Engineer: The target is a DUF7508 domain-containing protein from Halobacteria, possibly just one domain of it. Its sequence is: MPLQKPWRDLDRSAVASAPDRPGVYELGDGSGTVLAVDHGVLRDELKTALAYGDGDRVRWTEAHTLEQARELAADHRERLE

The starting antibody Fv is: VH: QVQLVESGGGVVQPGRSLRLSCAASGFTFSKDDMHWVRQAPGKGLEWVAVIMGSGGITYSVDSVKGRFTISRDNSKNTLFLQMNSLRAEDTAVYYCAKTSYTNEGVNGMDVWGQGTTVTVSS VL: QSVLTQPPSVSAAPGQKVTISCSGSSSNIGDYFVSWYQQLPGTAPKLLIYDNNKRSSGIPDRFSGSKSGTSTTLGITGLQTGDEADYYCGTGENPDTPMVFGGGTKLTVL

Co-folded model of the target and the binder:
């Protein structure tokens, strides 16, 4: 299931707001189209996405574990294809 | 036409089991998350469970954990709810509902069935 | 008791406007998109509003949704007797609970 959360701009403020916790995140373009879905420790992943990613917008949700996050991200990604 | 049709409701004694079915048509079933939502007589809507499109990930409300199991058969376009150890408080109309995606997000619970009634009484 | 609080009932005359409130917390309405549902007497719920303020297909523009902080509001203008129904807000709560509903509001058109 894609995240049921509003987009926000991918910037340093978003990275600062991201928890140091496992989770799923989505990157979107300026029109709000999902470009990528992935998982990891959210603050670290958003830092990488800000530095090297191709998205303009981001949204995320926490997961209890990295394994849960991986499974959710894989399910989301499969449904985008 | 997009349609969801529930079946399998009935009157049972506490401690017994029932299995609800929801037949889906008119959309790509495997792409959408499926939910069960119940409504006790004269009461509001209560979300019960979800199963993700692939069928590998499920969640349920605490009051039914360990007793209810949501499942799906994507080859038959059918959603199920196995209800074990039924209690009087499980008495309700049970609806199946779906959410759908766009690349931009989700459309809420955009299609609902008409419901099937479960009555648990001694 | 629902974690989303709605007034039990509201009423207004035909042609008037009514608003229905729904209050939650930062972990639900504050973090997740809100949807609104109409349940006419004896029928299944129907999606009215999704993504806080977008109308579902076929819903007239006299229905509107808004969200501010941890609260959301359904607005209905030009009330008709056919709008008499129960109305529910819904939103996510956490990764394990993708939907929670408000307690519902009965709208009476007098």
């Amino acid at each position: 299931m894609p995240l049921q959360k509003p987009w926000r701009d991918l910037d340093r403020s978003a990275v600062a707001s991201a928890p140091d916790r496992p989770g799923v995140y989505e990157l979107g373009d300026g029109s709000g189209t999902v470009l990528a879905v992935d998982h990891g420790v959210l603050r670290d992943e958003l830092k990488t996405a800000l530095a090297y990613g191709d998205g303009d917008r981001v949204r995320w949700t926490e997961a209890h574990t990295l394994e849960q996050a991986r499974e959710l991200a894989a399910d989301h990604r499969e449904r985008l294809e | 036409q997009v349609q969801l049709v529930e079946s399998g409701g009935g009157v049972v004694q506490p401690g017994r089991s029932l299995r609800l079915s929801c037949a889906a048509s008119g959309f790509t079933f495997s792409k959408d998350d499926m939910h069960w939502v119940r409504q006790a007589p004269g009461k509001g809507l209560e979300w019960v469970a979800v199963i993700m499109g692939s069928g590998g990930i499920t969640y349920s409300v605490d009051s039914v954990k360990g007793r209810f199991t949501i499942s799906r058969d994507n080859s038959k376009n059918t959603l199920f709810l196995q209800m074990n150890s039924l209690r009087a408080e499980d008495t309700a109309v049970y609806y199946c509902a779906k959410t759908s995606y766009t690349n931009e997000g989700v459309n809420g619970m955009d299609v609902w069935g008409q419901g099937t009634t479960v009555t648990v009484s001694s | 008791q629902s974690v989303l609080t709605q007034p039990p009932s509201v009423s207004a005359a035909p042609g008037q406007k009514v608003t229905i409130s729904c209050s939650g917390s930062s972990s639900n309405i504050g973090d997740y998109f809100v949807s609104w549902y109409q349940q006419l007497p004896g029928t299944a719920p129907k999606l009215l509003i999704y993504d806080n303020n977008k109308r579902s297909s076929g819903i007239p523009d006299r229905f509107s949704g808004s969200k501010s902080g941890t609260s959301t509001t359904l607005g209905i203008t030009g009330l008709q007797t056919g709008d008499e129904a129960d109305y529910y807000c819904g939103t996510g709560e956490n990764p394990d609970t993708p939907m929670v509903f408000g307690g519902g509001t009965k709208l009476t058109v007098l």

Where is the site?

Analyst: It spans the target's N-terminal loop from M1 to P6, a helical face from E71 to R79, and nearby strands and loops. Numbering is sequential along each chain; binder residues carry VH or VL, and the rest are the target's. All structures and outcomes here are computed predictions, not laboratory measurements.

Engineer: The first round makes VH S54Q, VH I57K, VH T99W and VH V106L. What happens?

Analyst: VH S54 hydrogen-bonds to D75, VH I57 rests against E71 and L72, and VH V106 against P2 and Q4. VH T99 has no stable contact. The variant ranks worse, so the start remains the baseline. It cannot be placed reliably on the target, leaving no contacts to explain the loss.

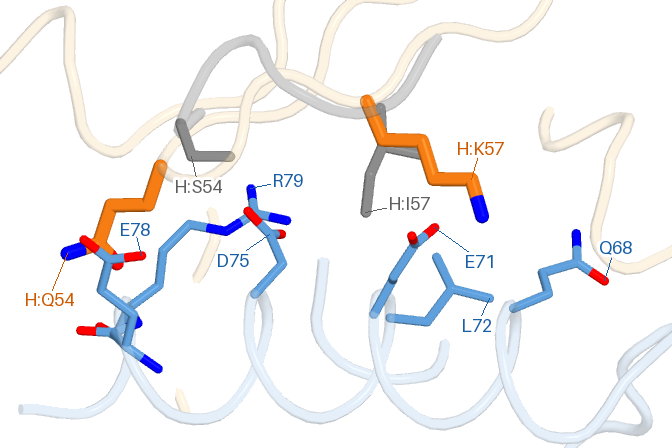
VH I57K and VH S54Q overlaid on the earlier pose near E71, L72 and D75, with old side chains gray, new ones orange and target residues blue. In every panel, a dashed line is a polar contact in that particular model; only those that persist from model to model count as bonds in the text.

Engineer: What about VH G56R with VH G105D?

Analyst: VH G56 has no lasting contact, and VH G105 only grazes R59. The pair is predicted to improve binding and becomes the baseline. VH R56 forms a salt bridge with E78, while VH D105 still just brushes R59. Elsewhere, VH K31 bonds to the R79 backbone and VL P95 meets E62, though VH V106 leaves Q4. Pairing a positive charge with the acidic helix is the likeliest benefit, but neither swap is isolated.

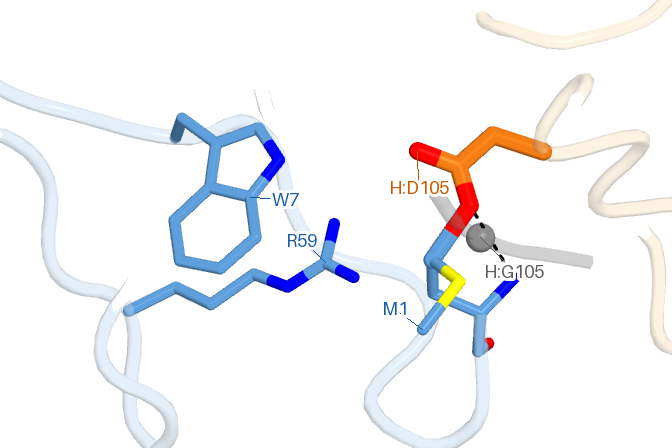
VH G105D with target M1, W7 and R59.

Engineer: How do VH M52L and VH N107F fare?

Analyst: VH M52 skims L72, D75 and R79, and VH N107 packs against Q4. Together the swaps are predicted to stabilize the complex, and both carry forward. VH L52 settles against M1 and D75, whereas VH F107 holds no contact. VH N103 gains a backbone hydrogen bond with R59 and VH V106 returns to Q4, but VH K31 loses its bond. Branched leucine may fit more snugly than flexible methionine, though the result belongs to the pair.

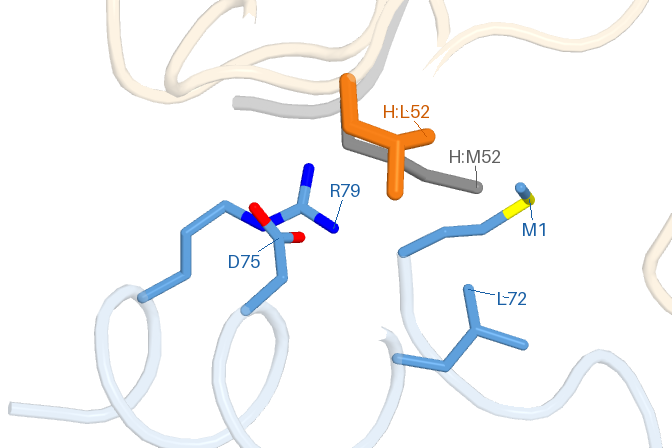
VH M52L among target M1, L72, D75 and R79.

Engineer: And VH E104L alone?

Analyst: VH E104 makes a salt bridge with R57. The swap is computed to be unfavorable and is dropped. Leucine only brushes S31, G32 and T33, and the hydrogen bonds from VH N103 to R59 and VL P98 to Q4 disappear. The cost may reflect both the missing charge and these neighboring changes, so the bridge itself need not be essential.

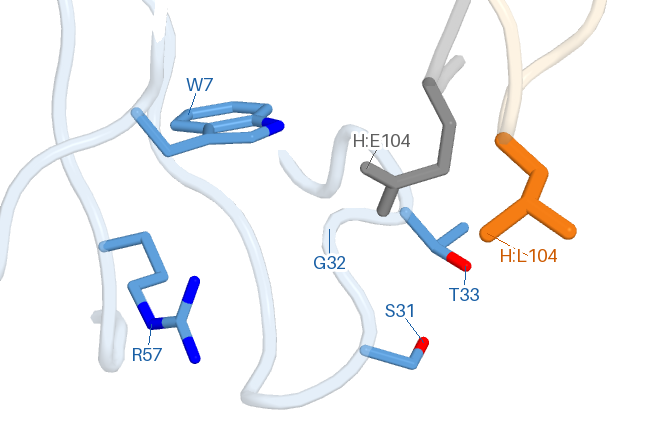
VH E104L near target S31, G32, T33 and R57.

Engineer: What comes of VH R56S plus VL F33P?

Analyst: VH R56 pairs with E78. VL F33 lies along Q4, K5 and P6, with a backbone-to-backbone hydrogen bond to Q4. This round is predicted to impair binding severely, and the baseline stands. No dependable pose emerges, but chemistry suggests possible causes: serine cannot form the salt bridge, and proline lacks both the aromatic ring and a backbone NH.

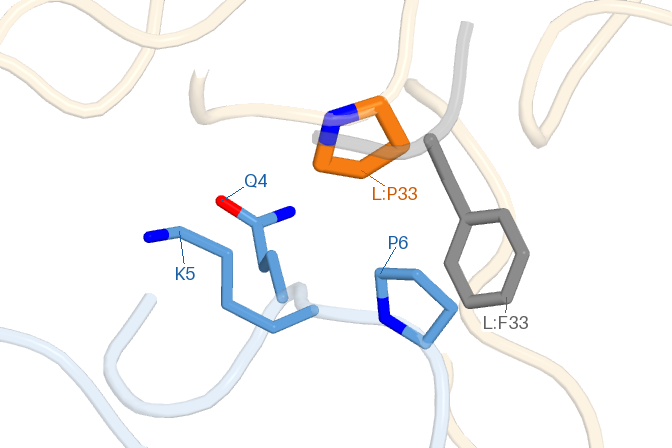
VL F33P beside target Q4, K5 and P6.

Engineer: And VL D96N with VL P98Y, both in CDR-L3?

Analyst: VL D96 hydrogen-bonds to H64 and Q68, while VL P98 touches M1 and has a backbone hydrogen bond with Q4. The variant ranks far worse and is set aside. Its placement is too uncertain to read contacts from. Tyrosine might crowd the target's N-terminus, but that is conjecture.

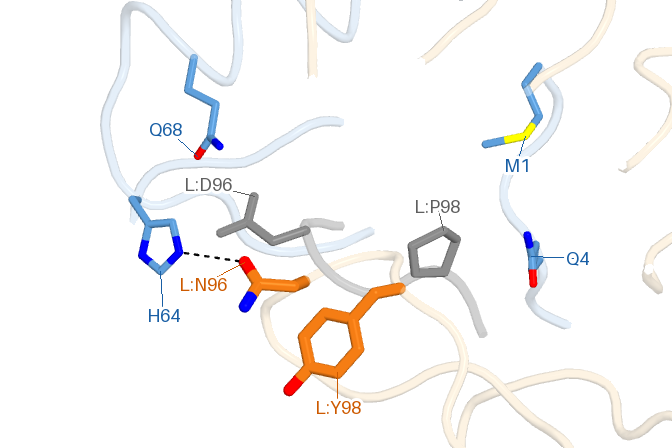
VL D96N and VL P98Y with target M1, Q4, H64 and Q68.

Engineer: Next come VH D32Y, VH I57N, VH Y59N and VH Y101K. What do they do?

Analyst: VH D32 has no regular partner. VH I57 covers E71, L72 and D75; VH Y59 bonds to Q68 and touches L72; VH Y101 lies against M1, P2 and R79, also bonding to R79. The set is predicted to destabilize the complex greatly and is not kept.

The pose shifts. VH N57 touches L72 and bonds to D75, VH N59 moves to M1, and neither VH Y32 nor VH K101 engages. Trading broad packing surfaces for polar groups probably hurts, and lysine may be unwelcome near the positive R79.

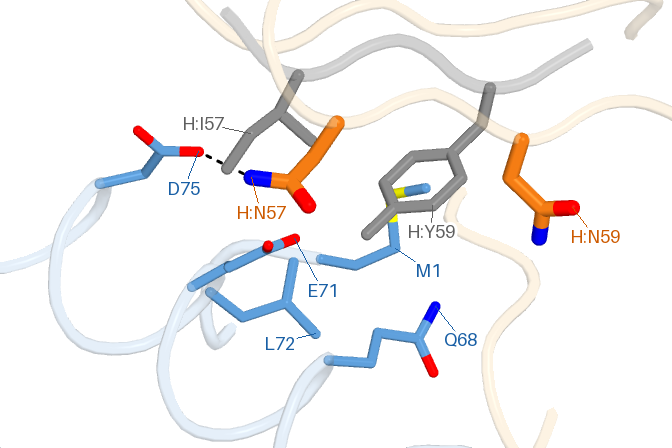
VH I57N and VH Y59N near target M1, Q68, L72 and D75.

Engineer: What about VH N103S, VH E104Y, VH F107H and VL D31E?

Analyst: VH N103 bonds with G32 and R59 and rests on V34, VH E104 pairs with R57, VH F107 is unengaged, and VL D31 grazes Q4, K5 and P6. The combination is predicted to be neutral, so the baseline stays. VH S103 and VH Y104 make no steady contact, but VH H107 meets Q4 and VL E31 forms a salt bridge with K5. Gains and losses may cancel.

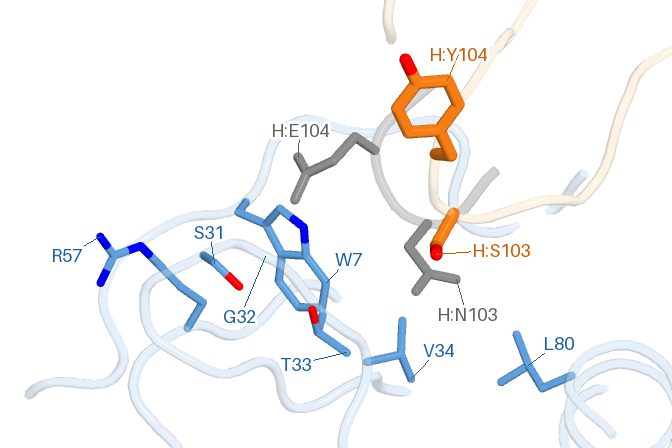
VH N103S and VH E104Y near target G32, T33, V34 and R57.

Engineer: Suppose VL D31E comes with VH T102G, VH D105G and VH F107N?

Analyst: None of those VH residues holds a steady contact, and VL D31 only skims the N-terminal loop. This round ranks better and becomes the baseline, returning VH positions 105 and 107 to their starting residues.

VL E31 again bridges to K5, plausibly because glutamate reaches farther than aspartate. The glycines stay unengaged, and VH N107 brushes Q4. VH Y101 gains H76, VH K31 regains R79, and VH N103 trades its bond with R59 for one with the V34 backbone. Glycine may let CDR-H3 settle differently, but no single swap can take the credit.

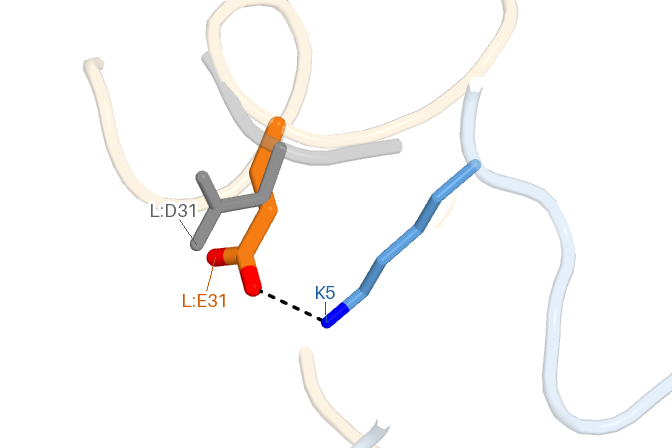
VL D31E beside target K5.

Engineer: How about VH D33I, VH G55L, VH I57V and VH Y59T?

Analyst: VH D33 touches M1 and forms a salt bridge with R79. VH G55 has no partner, VH I57 covers E71, L72 and D75, and VH Y59 now just grazes Q68 and L72. The set is predicted to be strongly deleterious and is discarded.

VH I33 meets P2, VH V57 meets M1 and L72, VH T59 meets M1, and VH L55 stays free. The salt bridges to R79 and E78 both vanish, suggesting a looser hold on the helix.

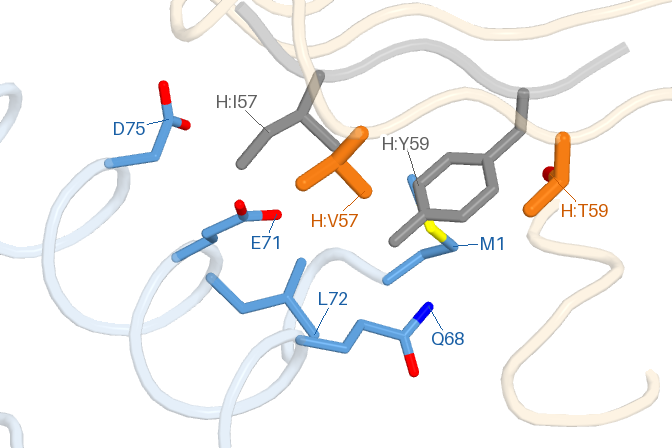
VH I57V and VH Y59T with target M1, E71, L72 and D75.

Engineer: What follows from VH G53A and VL F33Y?

Analyst: VH G53 lightly touches D75 and R79, while VL F33 lines Q4, K5 and P6. The pair ranks about the same and is not adopted. Alanine remains marginal, and tyrosine preserves both the packing and the backbone bond to Q4. Either aromatic ring seems to suit this loop.

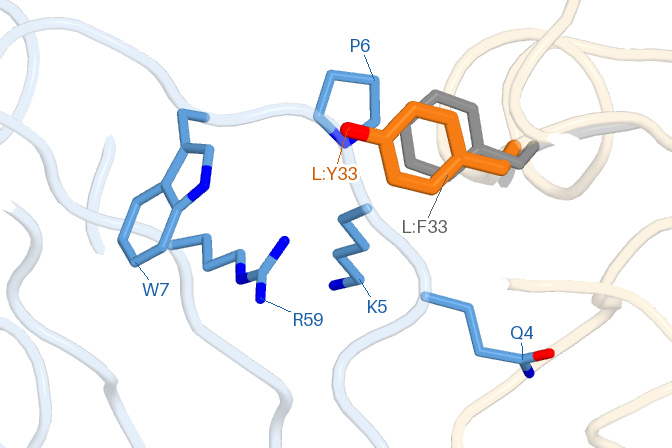
VL F33Y alongside target Q4, K5 and P6.

Engineer: And VH Y59W by itself?

Analyst: VH Y59 makes only glancing contact with Q68 and L72. The swap is computed to be neutral, leaving the baseline unchanged. Tryptophan packs against P2 and L72, and VH Y101 gains E26, but VH D33 sits close to the similarly charged D75. That repulsion might offset the added packing.

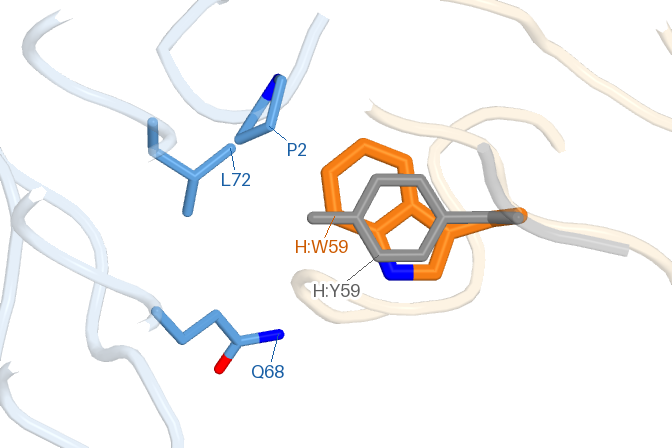
VH Y59W near target P2, Q68 and L72.

Engineer: What of VH I57P, VH Y101V, VL P95L and VL P98L?

Analyst: VH I57 sits on E71, L72 and D75. VH Y101 bonds to H76 and lies against it, R79 and L80. VL P95 touches E62, and VL P98 contacts M1 and Q4. The variant is computed to be highly unfavorable and is dropped.

VH P57 keeps the same partners, and VL L95 adds A63 and H64. However, VH V101 retains only R79, VL L98 loses the Q4 bond, and VH R56 loses E78. The missing ring and salt bridge are plausible causes, though the swaps cannot be separated.

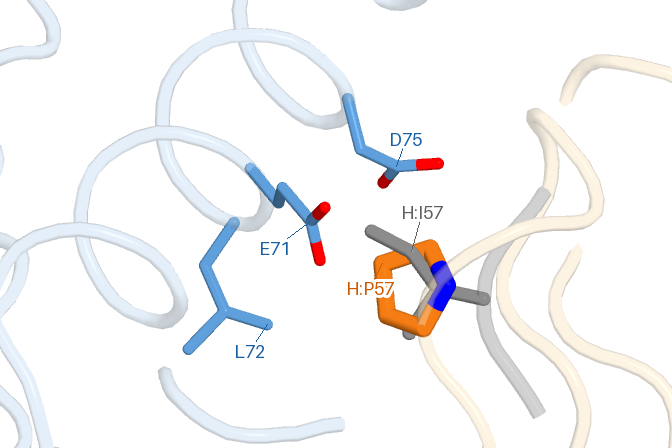
VH I57P against target E71, L72 and D75.

Engineer: How do VH S54N and VH R56N compare with the baseline?

Analyst: VH S54 hydrogen-bonds to D75, and VH R56 pairs with E78. The swaps are predicted to impair binding, so neither stays. VH N54 preserves the bonds to D75, but VH N56 has no stable partner. That points to the lost salt bridge, which a short, neutral asparagine cannot replace.

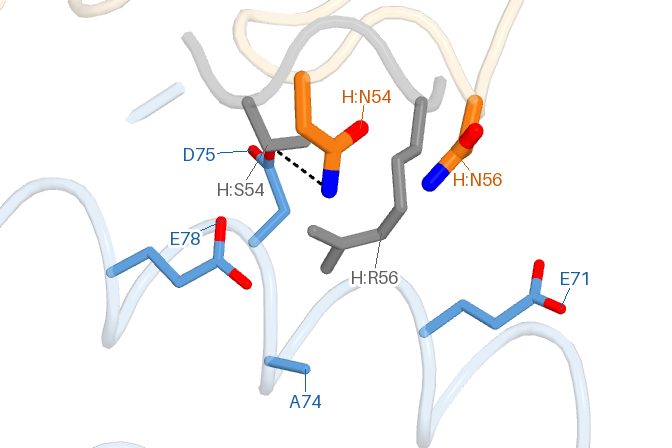
VH S54N and VH R56N near target D75 and E78.

Engineer: And VH H35I, in CDR-H1?

Analyst: VH H35 scarcely reaches M1. The swap is predicted to be beneficial and is kept. Isoleucine packs against M1, as does VH T99, while VH D33 bonds to the M1 backbone and VH Y59 meets P2. VL P98 loses its bond with Q4. This swap stands alone, so the gain is its own, probably because a nonpolar side chain suits methionine better than histidine does.

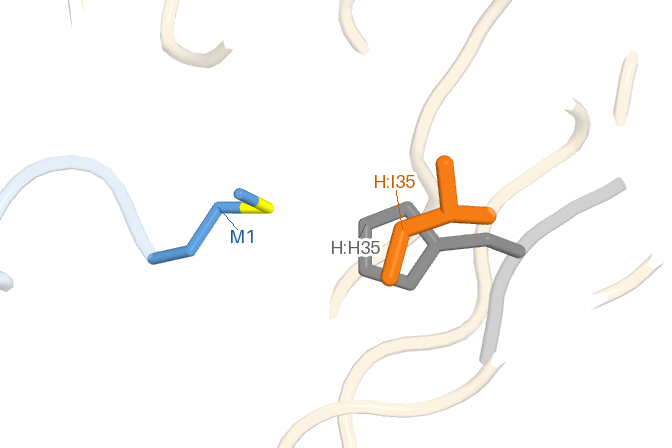
VH H35I beside target M1.

Engineer: Which design is best overall?

Analyst: That one, which ranks far better than the start and has a confidently predicted interface. It carries VH H35I, VH M52L, VH G56R, VH T102G and VL D31E. Its sequence is: VH: QVQLVESGGGVVQPGRSLRLSCAASGFTFSKDDMIWVRQAPGKGLEWVAVILGSGRITYSVDSVKGRFTISRDNSKNTLFLQMNSLRAEDTAVYYCAKTSYGNEGVNGMDVWGQGTTVTVSS VL: QSVLTQPPSVSAAPGQKVTISCSGSSSNIGEYFVSWYQQLPGTAPKLLIYDNNKRSSGIPDRFSGSKSGTSTTLGITGLQTGDEADYYCGTGENPDTPMVFGGGTKLTVL

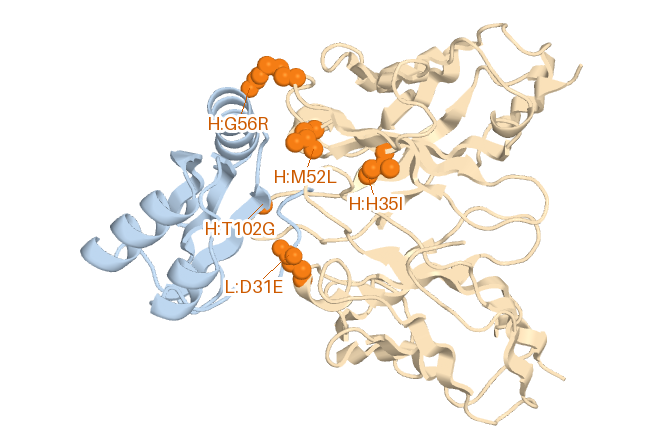
The whole final complex, with the target pale blue, the binder pale orange and side chains that differ from the start as orange spheres.

Engineer: So what does this target want from a binder?

Analyst: The predictions favor a nonpolar pocket for M1, built around VH I35, VH V50, VL P98 and VL M99, with VH L52 against neighboring P2. They favor an aromatic ring at VL position 33 along Q4 to P6, and the long acidic VL E31 beside K5.

On the helix, they favor complementary charges, VH R56 for E78 and VH D33 for R79, plus a small hydrogen-bonding residue at VH position 54 and packing from VH I57 and VH Y101. VH E104 is preferred over leucine.

They disfavor removing those charges or, judging only from combined swaps, replacing VH Y101, putting proline at VL position 33, or changing VL D96 and VL P98 together.